# Designing a minibinder for (R,R)-butanediol dehydrogenase

The surface covered on this bacterial (R,R)-butanediol dehydrogenase is a β-strand flanked by helices bearing hydrophobic side chains. A 90-residue minibinder pairs its first strand with the target's strand and rests its first and third helices alongside. All structures and outcomes here are model predictions, untested by experiment.

Target sequence: MNNLKKFNHGGKIINATSQAGVEGNPGLSLYCSTKFAVRGLTQVAAQDLASEGITVNAFAPGIVQTPMMESIAVATAEEAGKPEAWGWEQFTSQIALGRVSQPEDVSNVVSFLAGKDSDYITGQTIIVDGGMRFR

Starting binder: DERRRVFIFFFDPEPDDDAPVYFAPVDDGSREEVVRKLNERPEVPGSEIREAMRERGLDPDDPEALLEFYLEVAKGYILGDEEVARLLRR

A model of the two together, with the target as the first chain:
């Protein structure tokens, strides 16, 4: 019955995870475990849904410049008795590209995964973190 | 004009872990629509997901059942399942 469906009628499933879902982070065990599970789900779903013409991929942002991340950088600095700039440096010093990402850096990857150029990509997690190596 | 449906799944933990799952269905996979949806980040509250699971005899406190339900919703949305479409509009 479903043999009448064409691959060009399929779709894209794009799961959000984070750099934390690739490597563990101290103090974030529940968050990391949940994000790591999304990677495993991505792999299984890609295999299960391939016959429907559906690709399943994930993207893993590193540090994105957001109000929430600003609050964390400020709190980090305050806890250490340091200026806000020092708080940011604790996160940016390990990023090879030397800056935190912008929302556009992430949305560009999601748009690629949503479009036709990724039709042969499935089951993958694309890390979008500027070369950040937490460990 | 055959458009591909896109389902973007956000798995964001919150201080209260009752709502770990967010959905962003995209009716048009164009770059403009994807970017718009990412900026809006539409949410289906976790309480609504849990209610939908219970109505279907699934245990929302079982992590495997929750993640499998996510897959069913995403697949249904992409394939045009009317019951799933109604769920995502609530």
């Amino acid at each position: 019955m479903n043999n009448l469906k064409k691959f060009n009628h399929g779709g894209k499933i794009i799961n959000a995870t984070s750099q934390a879902g690739v490597e563990g982070n101290p103090g974030l065990s529940l968050y990391c475990s949940t994000k790591f599970a999304v990677r495993g789900l991505t792999q299984v779903a890609a295999q299960d849904l391939a016959s429907e013409g559906i690709t399943v991929n994930a993207f893993a942002p590193g540090i994105v410049q957001t109000p929430m991340m600003e609050s964390i950088a400020v709190a980090t600095a305050e806890e250490a008795g340091k200026p806000e700039a020092w708080g940011w440096e604790q996160f940016t010093s390990q990023i090879a590209l030397g800056r935190v990402s912008q929302p556009e850096d992430v949305s560009n990857v999601v748009s690629f995964l949503a479009g036709k150029d990724s039709d042969y990509i499935t089951g993958q997690t694309i890390i979008v973190d500027g070369g950040m190596r937490f460990r | 004009d055959e458009r591909r449906r896109v389902f973007i799944f956000f798995f964001d933990p919150e201080p209260d872990d009752d709502a770990p799952v967010y959905f962003a269905p995209v009716d048009d996979g164009s770059r403009e629509e994807v970017v718009r949806k990412l900026n809006e980040r539409p949410e289906v509250p976790g309480s609504e997901i849990r209610e939908a699971m219970r109505e279907r005899g699934l245990d929302p406190d079982d992590p495997e059942a929750l993640l499998e339900f996510y897959l069913e919703v995403a697949k249904g949305y992409i394939l045009g399942d009317e019951e799933v479409a109604r769920l995502l509009r609530r």

Each round mutates the current lead, meaning the best binder so far.

## The paired strands and their neighbors

Round 1. With arginine 5 to tyrosine, isoleucine 8 to asparagine, valine 35 to isoleucine and isoleucine 78 to arginine, is the binder predicted to at least match the current lead?

Result: No, it falls far short, and no reliable bound structure emerges. In the lead, loop residue Arg5 makes a backbone hydrogen bond to target Lys12, while Ile8 (strand) and Val35 (first helix) only graze the target. Ile78 (third helix) packs against target Gly11, Ile13 and Ile54. Polar replacements at 8 and 78 may suit these greasy surroundings poorly.

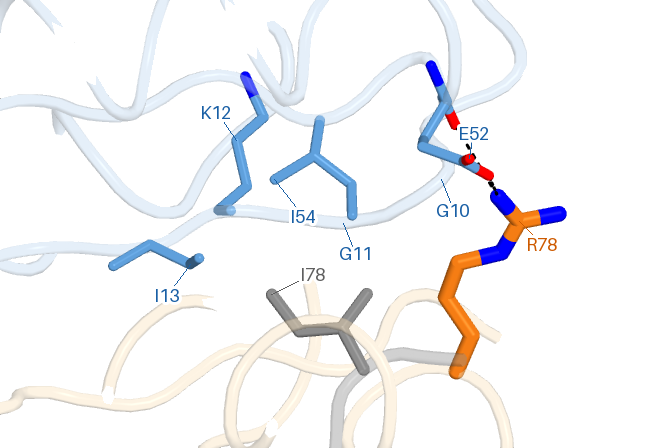
Isoleucine 78 to arginine near target Gly11, Ile13 and Ile54, with the old side chain gray, the new one orange and target residues blue. The close-ups each come from a single predicted structure, whose polar contacts are dashed; the discussion ignores those that don't recur across predictions.

Round 2. Do phenylalanine 11 to tryptophan and leucine 71 to isoleucine make a poorer predicted binder?

Result: No, a better one, which becomes the lead. In the loop after the strand, Trp11 keeps phenylalanine's contact with target Thr34, gives up target Val38 and adds a hydrogen bond, involving backbone, to target Lys35. On the third helix, Ile71 covers target Leu41 and Ala45 as leucine did, though binder Leu79 leaves target Ile54. The new bond may help, but neither mutation is tested alone.

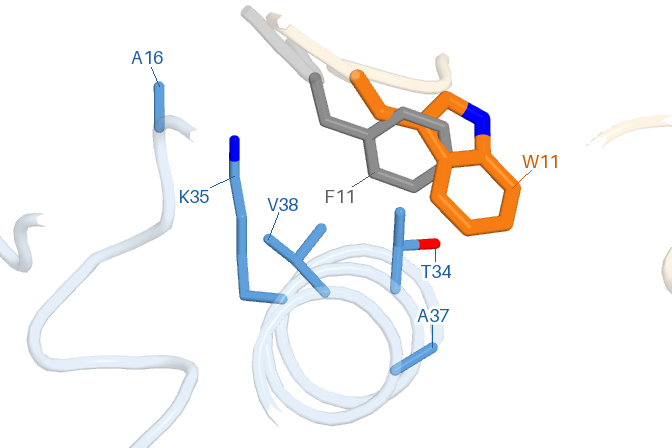
Phenylalanine 11 to tryptophan beside target Thr34, Lys35 and Val38.

Round 3. Do phenylalanine 7 to methionine, phenylalanine 9 to methionine, asparagine 39 to arginine and lysine 75 to arginine help or hurt?

Result: They help predicted binding, and all four are carried forward. Both methionines preserve the strand's backbone bonds to target Lys12, Ile14 and Ala16, although position 9 stops packing against target Asn15. Position 39 (first helix) makes no lasting contact either way. Arg75 (third helix) retains the packing on target Leu49 and salt bridge to target Glu52.

Binder Trp11 loses target Thr34 and Lys35, while binder Ile78 gains target Lys12 and Leu79 regains target Ile54. Flexible methionines may let the helix settle closer, but the credit belongs to the group.

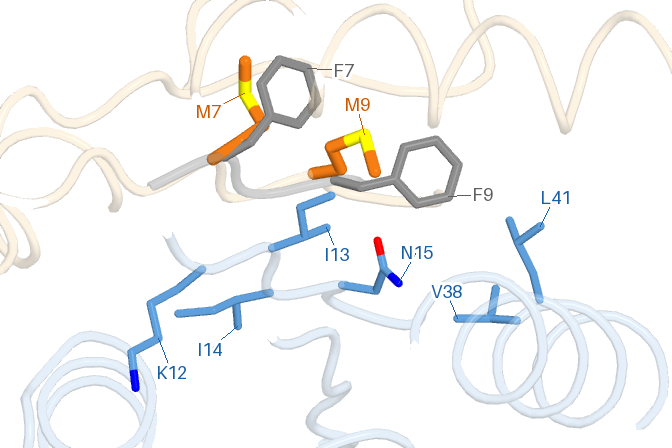
Phenylalanines 7 and 9 to methionine along target Lys12 through Asn15.

## The hydrophobic patches flanking the strand

Round 4. Are valine 6 to isoleucine, isoleucine 8 to threonine, isoleucine 71 to glutamate and arginine 75 to tryptophan together expected to meet the lead's standard?

Result: No, they miss it widely, leaving the binder without a dependable placement. In the lead's strand, Val6 packs against target Lys12, Ile14 and Ala114, and Ile8 against target Val110. On the third helix, Glu71 would bring charge to target Leu41 and Ala45, and Trp75 cannot form a salt bridge with target Glu52. Any of these could contribute.

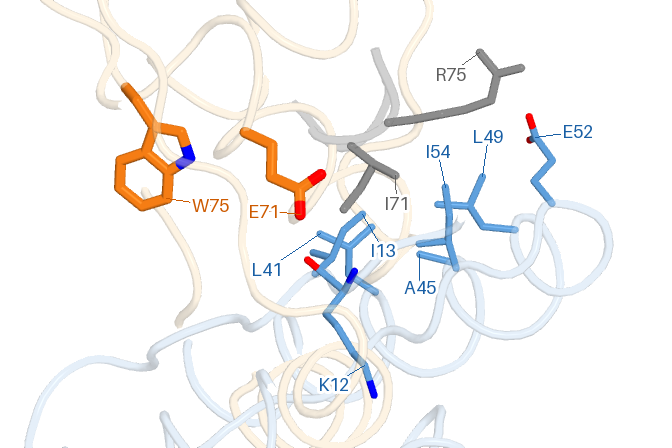
Arginine 75 to tryptophan and isoleucine 71 to glutamate, laid onto the earlier pose near target Leu41, Ala45, Leu49 and Glu52.

Round 5. Do valine 6 to threonine and valine 34 to serine weaken predicted binding?

Result: Yes, this is a poorer binder. Thr6 keeps valine's three target partners but brings a hydroxyl among them. On the first helix, Val34 packs against target Val110, whereas the smaller Ser34 only brushes it and target Ala114. Binder Ile8 gains target Ile14, yet the patch seems to prefer nonpolar cover.

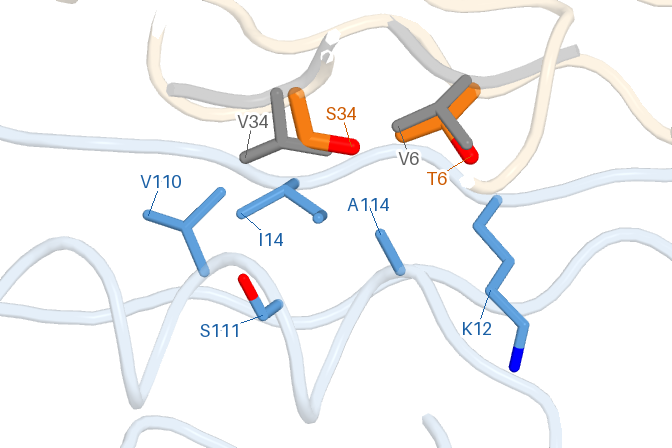
Valine 6 to threonine and valine 34 to serine near target Ile14, Val110 and Ala114.

Round 6. Do arginine 5 to proline, methionine 9 to leucine, leucine 38 to methionine and leucine 79 to phenylalanine help or hurt?

Result: They hurt badly in the model, which finds no convincing complex. Arg5 and Met9 supply backbone bonds in the lead, and proline, lacking an amide hydrogen, could disrupt that pairing. The helix mutations stay hydrophobic but reshape Leu38's contact with target Ser107 and Val110 and Leu79's with target Ile54. Their separate effects are unknown.

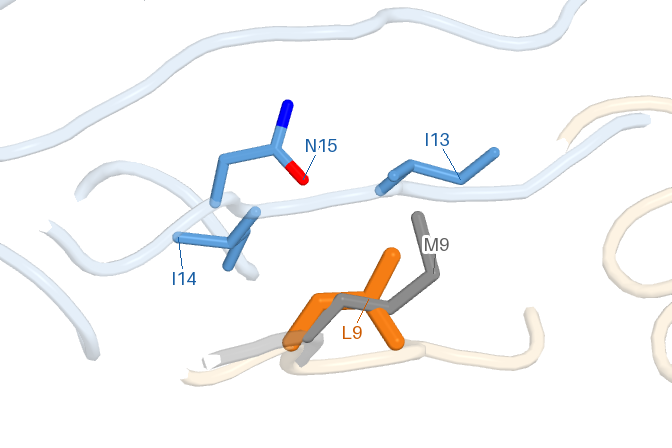
Methionine 9 to leucine beside target Ile13, Ile14 and Asn15.

## The long loop and the helix contacts

Round 7. Is alanine 19 to glutamate predicted to bind at least as well as the lead?

Result: Yes, it surpasses the lead and replaces it. Neither side chain at this loop position steadily touches the target, and binder Pro13 loses a contact with target Thr34. The contacts do not explain the gain.

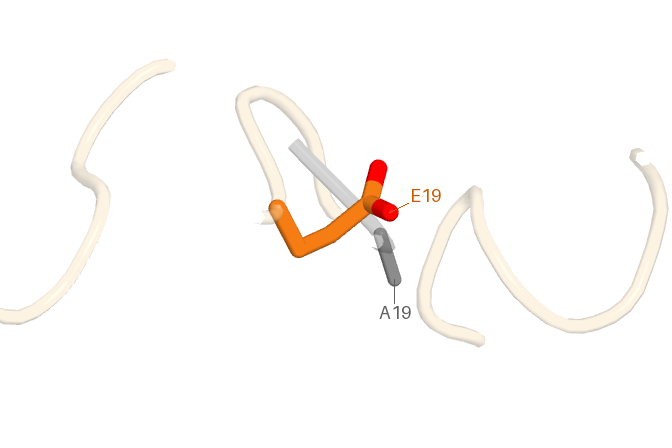
Alanine 19 to glutamate, with no target residue close enough to draw.

Round 8. With aspartate 18 to serine, arginine 31 to asparagine, isoleucine 71 to glutamate and isoleucine 78 to alanine, is the predicted binder poorer?

Result: Yes, far poorer, and it shifts on the target. Loop position 18 stays out of contact. Asn31 (first helix) keeps arginine's hydrogen bond to target Asn108 and adds bonds to target Ser107 and Ser111. However, Glu71 leaves target Leu41 and approaches the like-charged target Asp48, while Ala78 retains only target Ile54 of four partners. Binder Trp11 also loses the hydrogen bond and packing it has with target Asn15 in the lead. Extra polar bonds apparently cannot offset repulsion and lost packing.

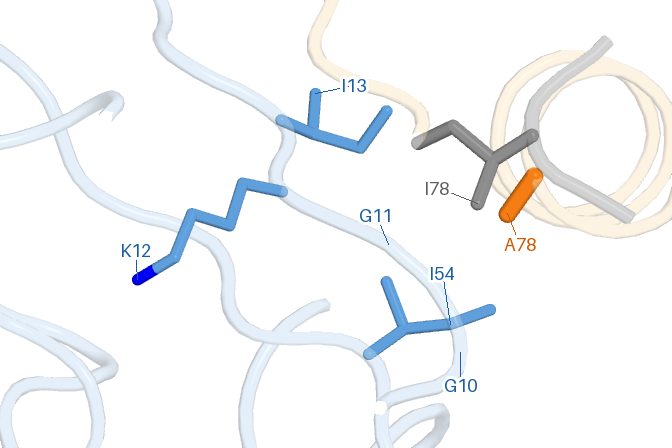
Isoleucine 78 to alanine near target Gly11, Lys12, Ile13 and Ile54.

Round 9. Does proline 13 to alanine help or hurt?

Result: Neither. Predicted binding is about the same, so the lead stands. Pro13 has no lasting contact in the lead and Ala13 merely skims target Tyr31, suggesting that this loop position contributes little.

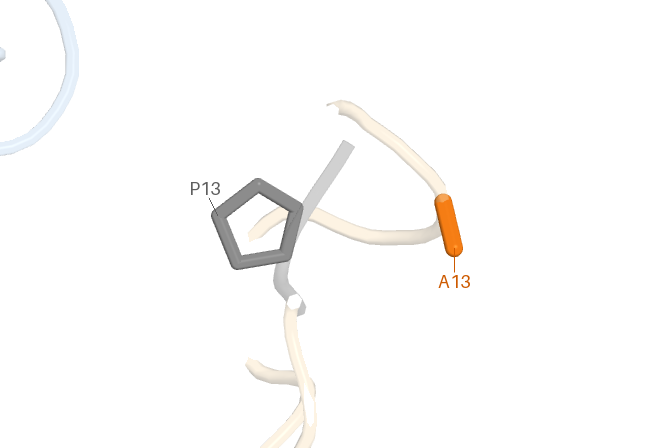
Proline 13 to alanine, with the old binder laid onto the new pose and no target residue within drawing range.

## The strand and its approach loop

Round 10. Are isoleucine 8 to arginine and phenylalanine 10 to valine expected to keep pace with the lead?

Result: No, they fall far behind, with no trustworthy bound structure. In the lead, Ile8 lightly touches target Ile14 and Val110, and Phe10 packs against target Ala16. Arginine would put a long, charged side chain in this nonpolar space, while valine may be too short to replace the ring.

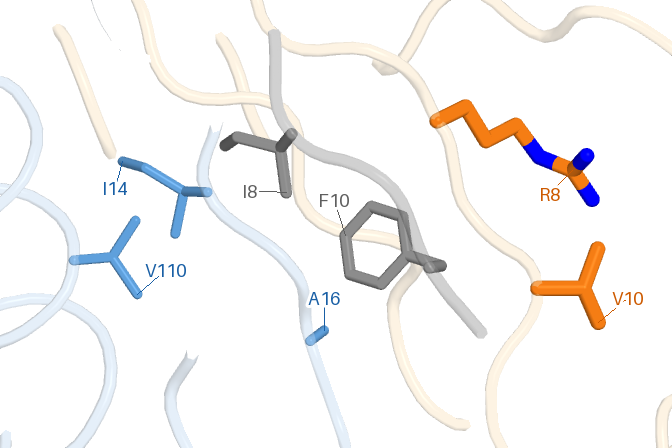
Isoleucine 8 to arginine and phenylalanine 10 to valine, laid onto the earlier pose near target Ile14, Ala16 and Val110.

Round 11. Do arginine 4 to methionine, methionine 7 to alanine, aspartate 18 to asparagine and alanine 74 to leucine give a poorer predicted binder?

Result: Yes, much poorer, and its position is unresolved. Loop residue Arg4, though near the positive target Lys12, forms a salt bridge with target Asp119 that methionine cannot make. Ala7 removes bulk from the paired strand, and Leu74 may crowd target Ile13, against which alanine sits on the third helix. Asp18 has no steady contact to lose.

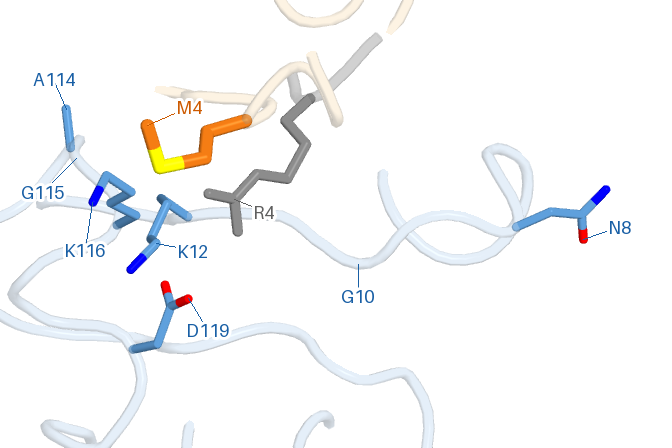
Arginine 4 to methionine near target Lys12 and Asp119.

## The first and third helices

Round 12. Do arginine 31 to glutamate and leucine 38 to aspartate help or hurt?

Result: Neither, by prediction, and the lead is kept. Glu31 loses the hydrogen bond to target Asn108 and only grazes target Ser111. Asp38 keeps target Val110 but loses target Ser107. Meanwhile, binder Val34 gains target Ala114 and binder Val35 gains target Ser107, which may compensate.

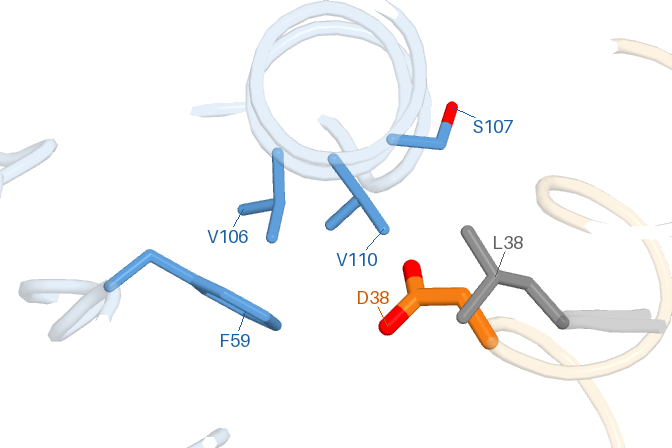
Leucine 38 to aspartate near target Ser107 and Val110.

Round 13. With methionine 7 to phenylalanine, tryptophan 11 to phenylalanine, alanine 52 to leucine and arginine 75 to lysine, is the binder predicted to hold the lead's level?

Result: No, it drops far below and shifts position. Phe7 keeps the backbone bonds, and position 52 (second helix) stays out of contact. Phe11 retains packing on target Asn15 and Val38 but loses target Leu41 and, lacking tryptophan's ring NH, the hydrogen bond to Asn15. Lys75 keeps target Leu49 but loses target Glu52. Lysine made that salt bridge in an earlier lead, so its loss probably reflects the combination.

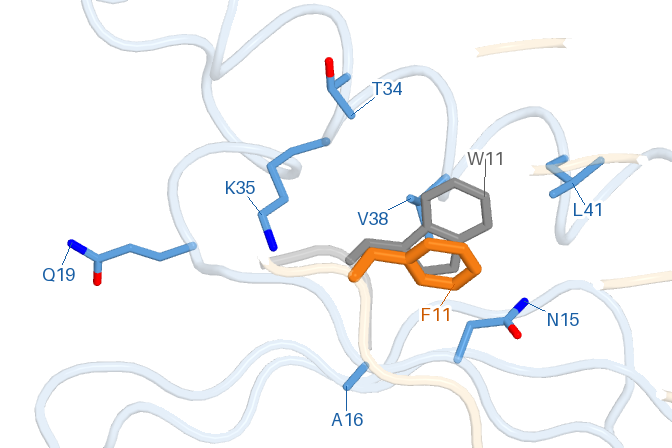
Tryptophan 11 to phenylalanine near target Asn15, Val38 and Leu41.

Round 14. Do phenylalanine 10 to tyrosine and isoleucine 78 to methionine lower predicted binding?

Result: Yes, sharply, and the binder moves. Tyr10 hardly reaches target Ala16, and Met78 holds target Ile54 but loses Gly11, Lys12 and Ile13. Binder Tyr70 gains target Leu41, but binder Trp11 loses its bond to target Asn15 and binder Leu79 leaves Ile54. Both mutations look conservative, so precise shape may matter at one or both sites.

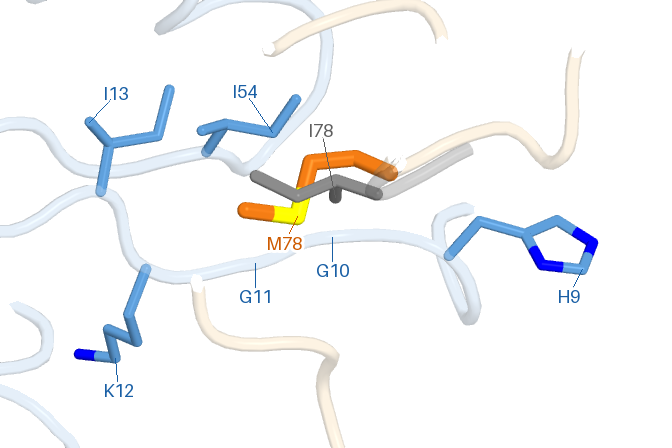
Isoleucine 78 to methionine near target Gly11, Lys12, Ile13 and Ile54.

Round 15. Does arginine 75 to tyrosine help or hurt?

Result: It hurts predicted binding greatly. Tyrosine still packs against target Leu49 and Glu52 and adds target Ile54, but the salt bridge disappears. Binder Ile78 loses target Lys12, and binder Leu79 loses target Ile54. This lone mutation suggests that a ring cannot replace a flexible, positive side chain here.

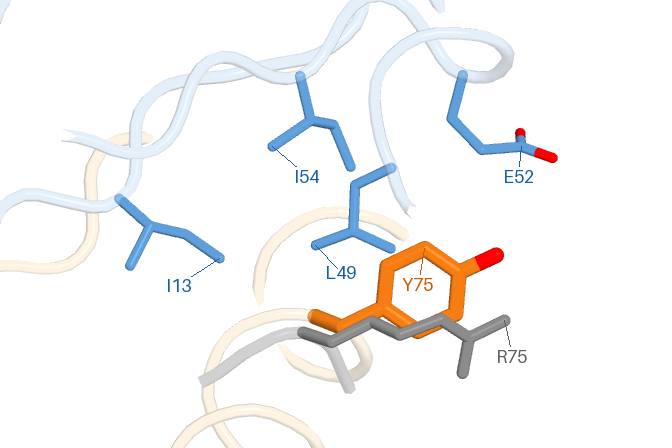
Arginine 75 to tyrosine near target Leu49, Glu52 and Ile54.

## The amino terminus and strand

Round 16. Are glutamate 2 to serine, arginine 4 to phenylalanine, methionine 7 to tyrosine and isoleucine 8 to lysine together predicted to equal or beat the lead?

Result: No, they fall far short, and the model cannot place the binder reliably. The loop mutations remove the glutamate that hydrogen-bonds to target His9 and the arginine that pairs with target Asp119. In the strand, Tyr7 adds a polar ring and Lys8 puts charge near target Ile14 and Val110. No single cause can be isolated.

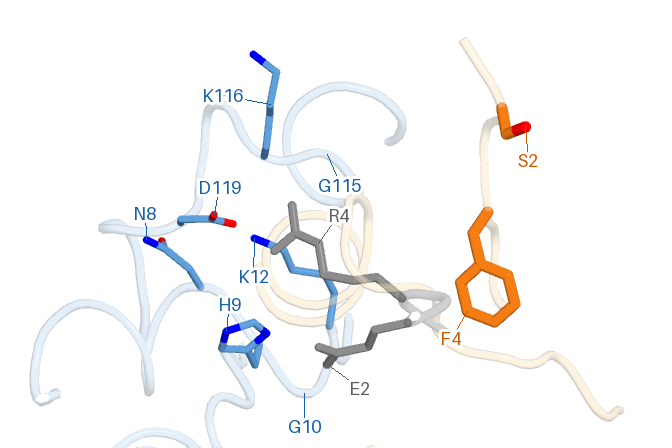
Arginine 4 to phenylalanine and glutamate 2 to serine, laid onto the earlier pose near target His9, Lys12 and Asp119.

Round 17. Does isoleucine 8 to alanine make a poorer predicted binder?

Result: Yes, far poorer, with no credible bound structure. Ile8's light contacts with target Ile14 and Val110 hardly explain so large a loss. Its β-branched bulk may support the strand or the binder's core, which would fit the poor showing of asparagine, threonine, arginine and lysine here, although those came with other mutations.

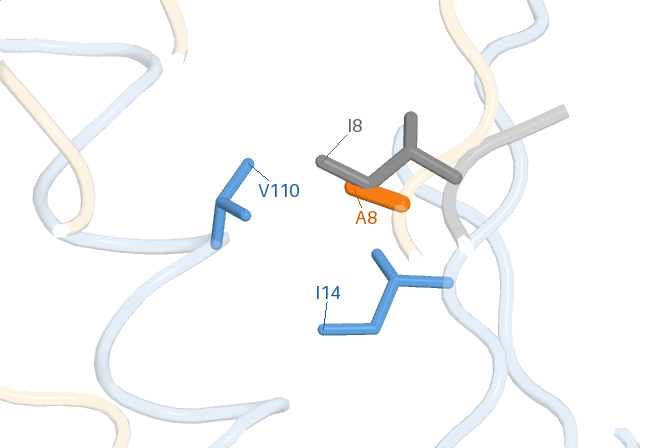
Isoleucine 8 to alanine near target Ile14 and Val110.

## What this surface asks of a binder

The best design is the lead from round 7, carrying Met7, Met9, Trp11, Glu19, Arg39, Ile71 and Arg75. It is predicted to bind far better than the start, with a confidently modelled interface.

Final binder: DERRRVMIMFWDPEPDDDEPVYFAPVDDGSREEVVRKLRERPEVPGSEIREAMRERGLDPDDPEALLEFYIEVARGYILGDEEVARLLRR

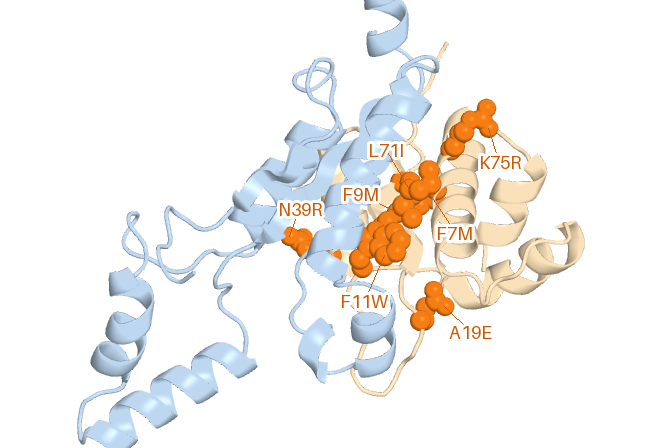
The final complex, with the target pale blue, the binder pale orange and side chains that differ from the start as orange spheres.

The predictions favor a binder strand whose positions 5, 7 and 9 pair through backbone with target Lys12, Ile14 and Ala16, with isoleucine kept at 8. They favor nonpolar cover around it: binder Val6 and Val34 over target Ile14, Val110 and Ala114, Phe10 against target Ala16, and Ile71, Ala74, Ile78 and Leu79 over target Leu41, Ala45, Ile13 and Ile54. Binder Trp11 combines packing with a hydrogen bond to target Asn15, and Arg75 combines packing with a salt bridge to target Glu52. Binder Glu2 and Arg4 add polar links to target His9 and Asp119.

Binder positions 13, 31 and 38 appear more forgiving, and glutamate is favored at 19 for reasons the contacts leave open. The clearest things to avoid are alanine at 8 and tyrosine at 75, each tested alone. Combined mutations also argue against polar residues at 6 and 34, proline at 5, negative charge at 71 and replacing the isoleucine at 78.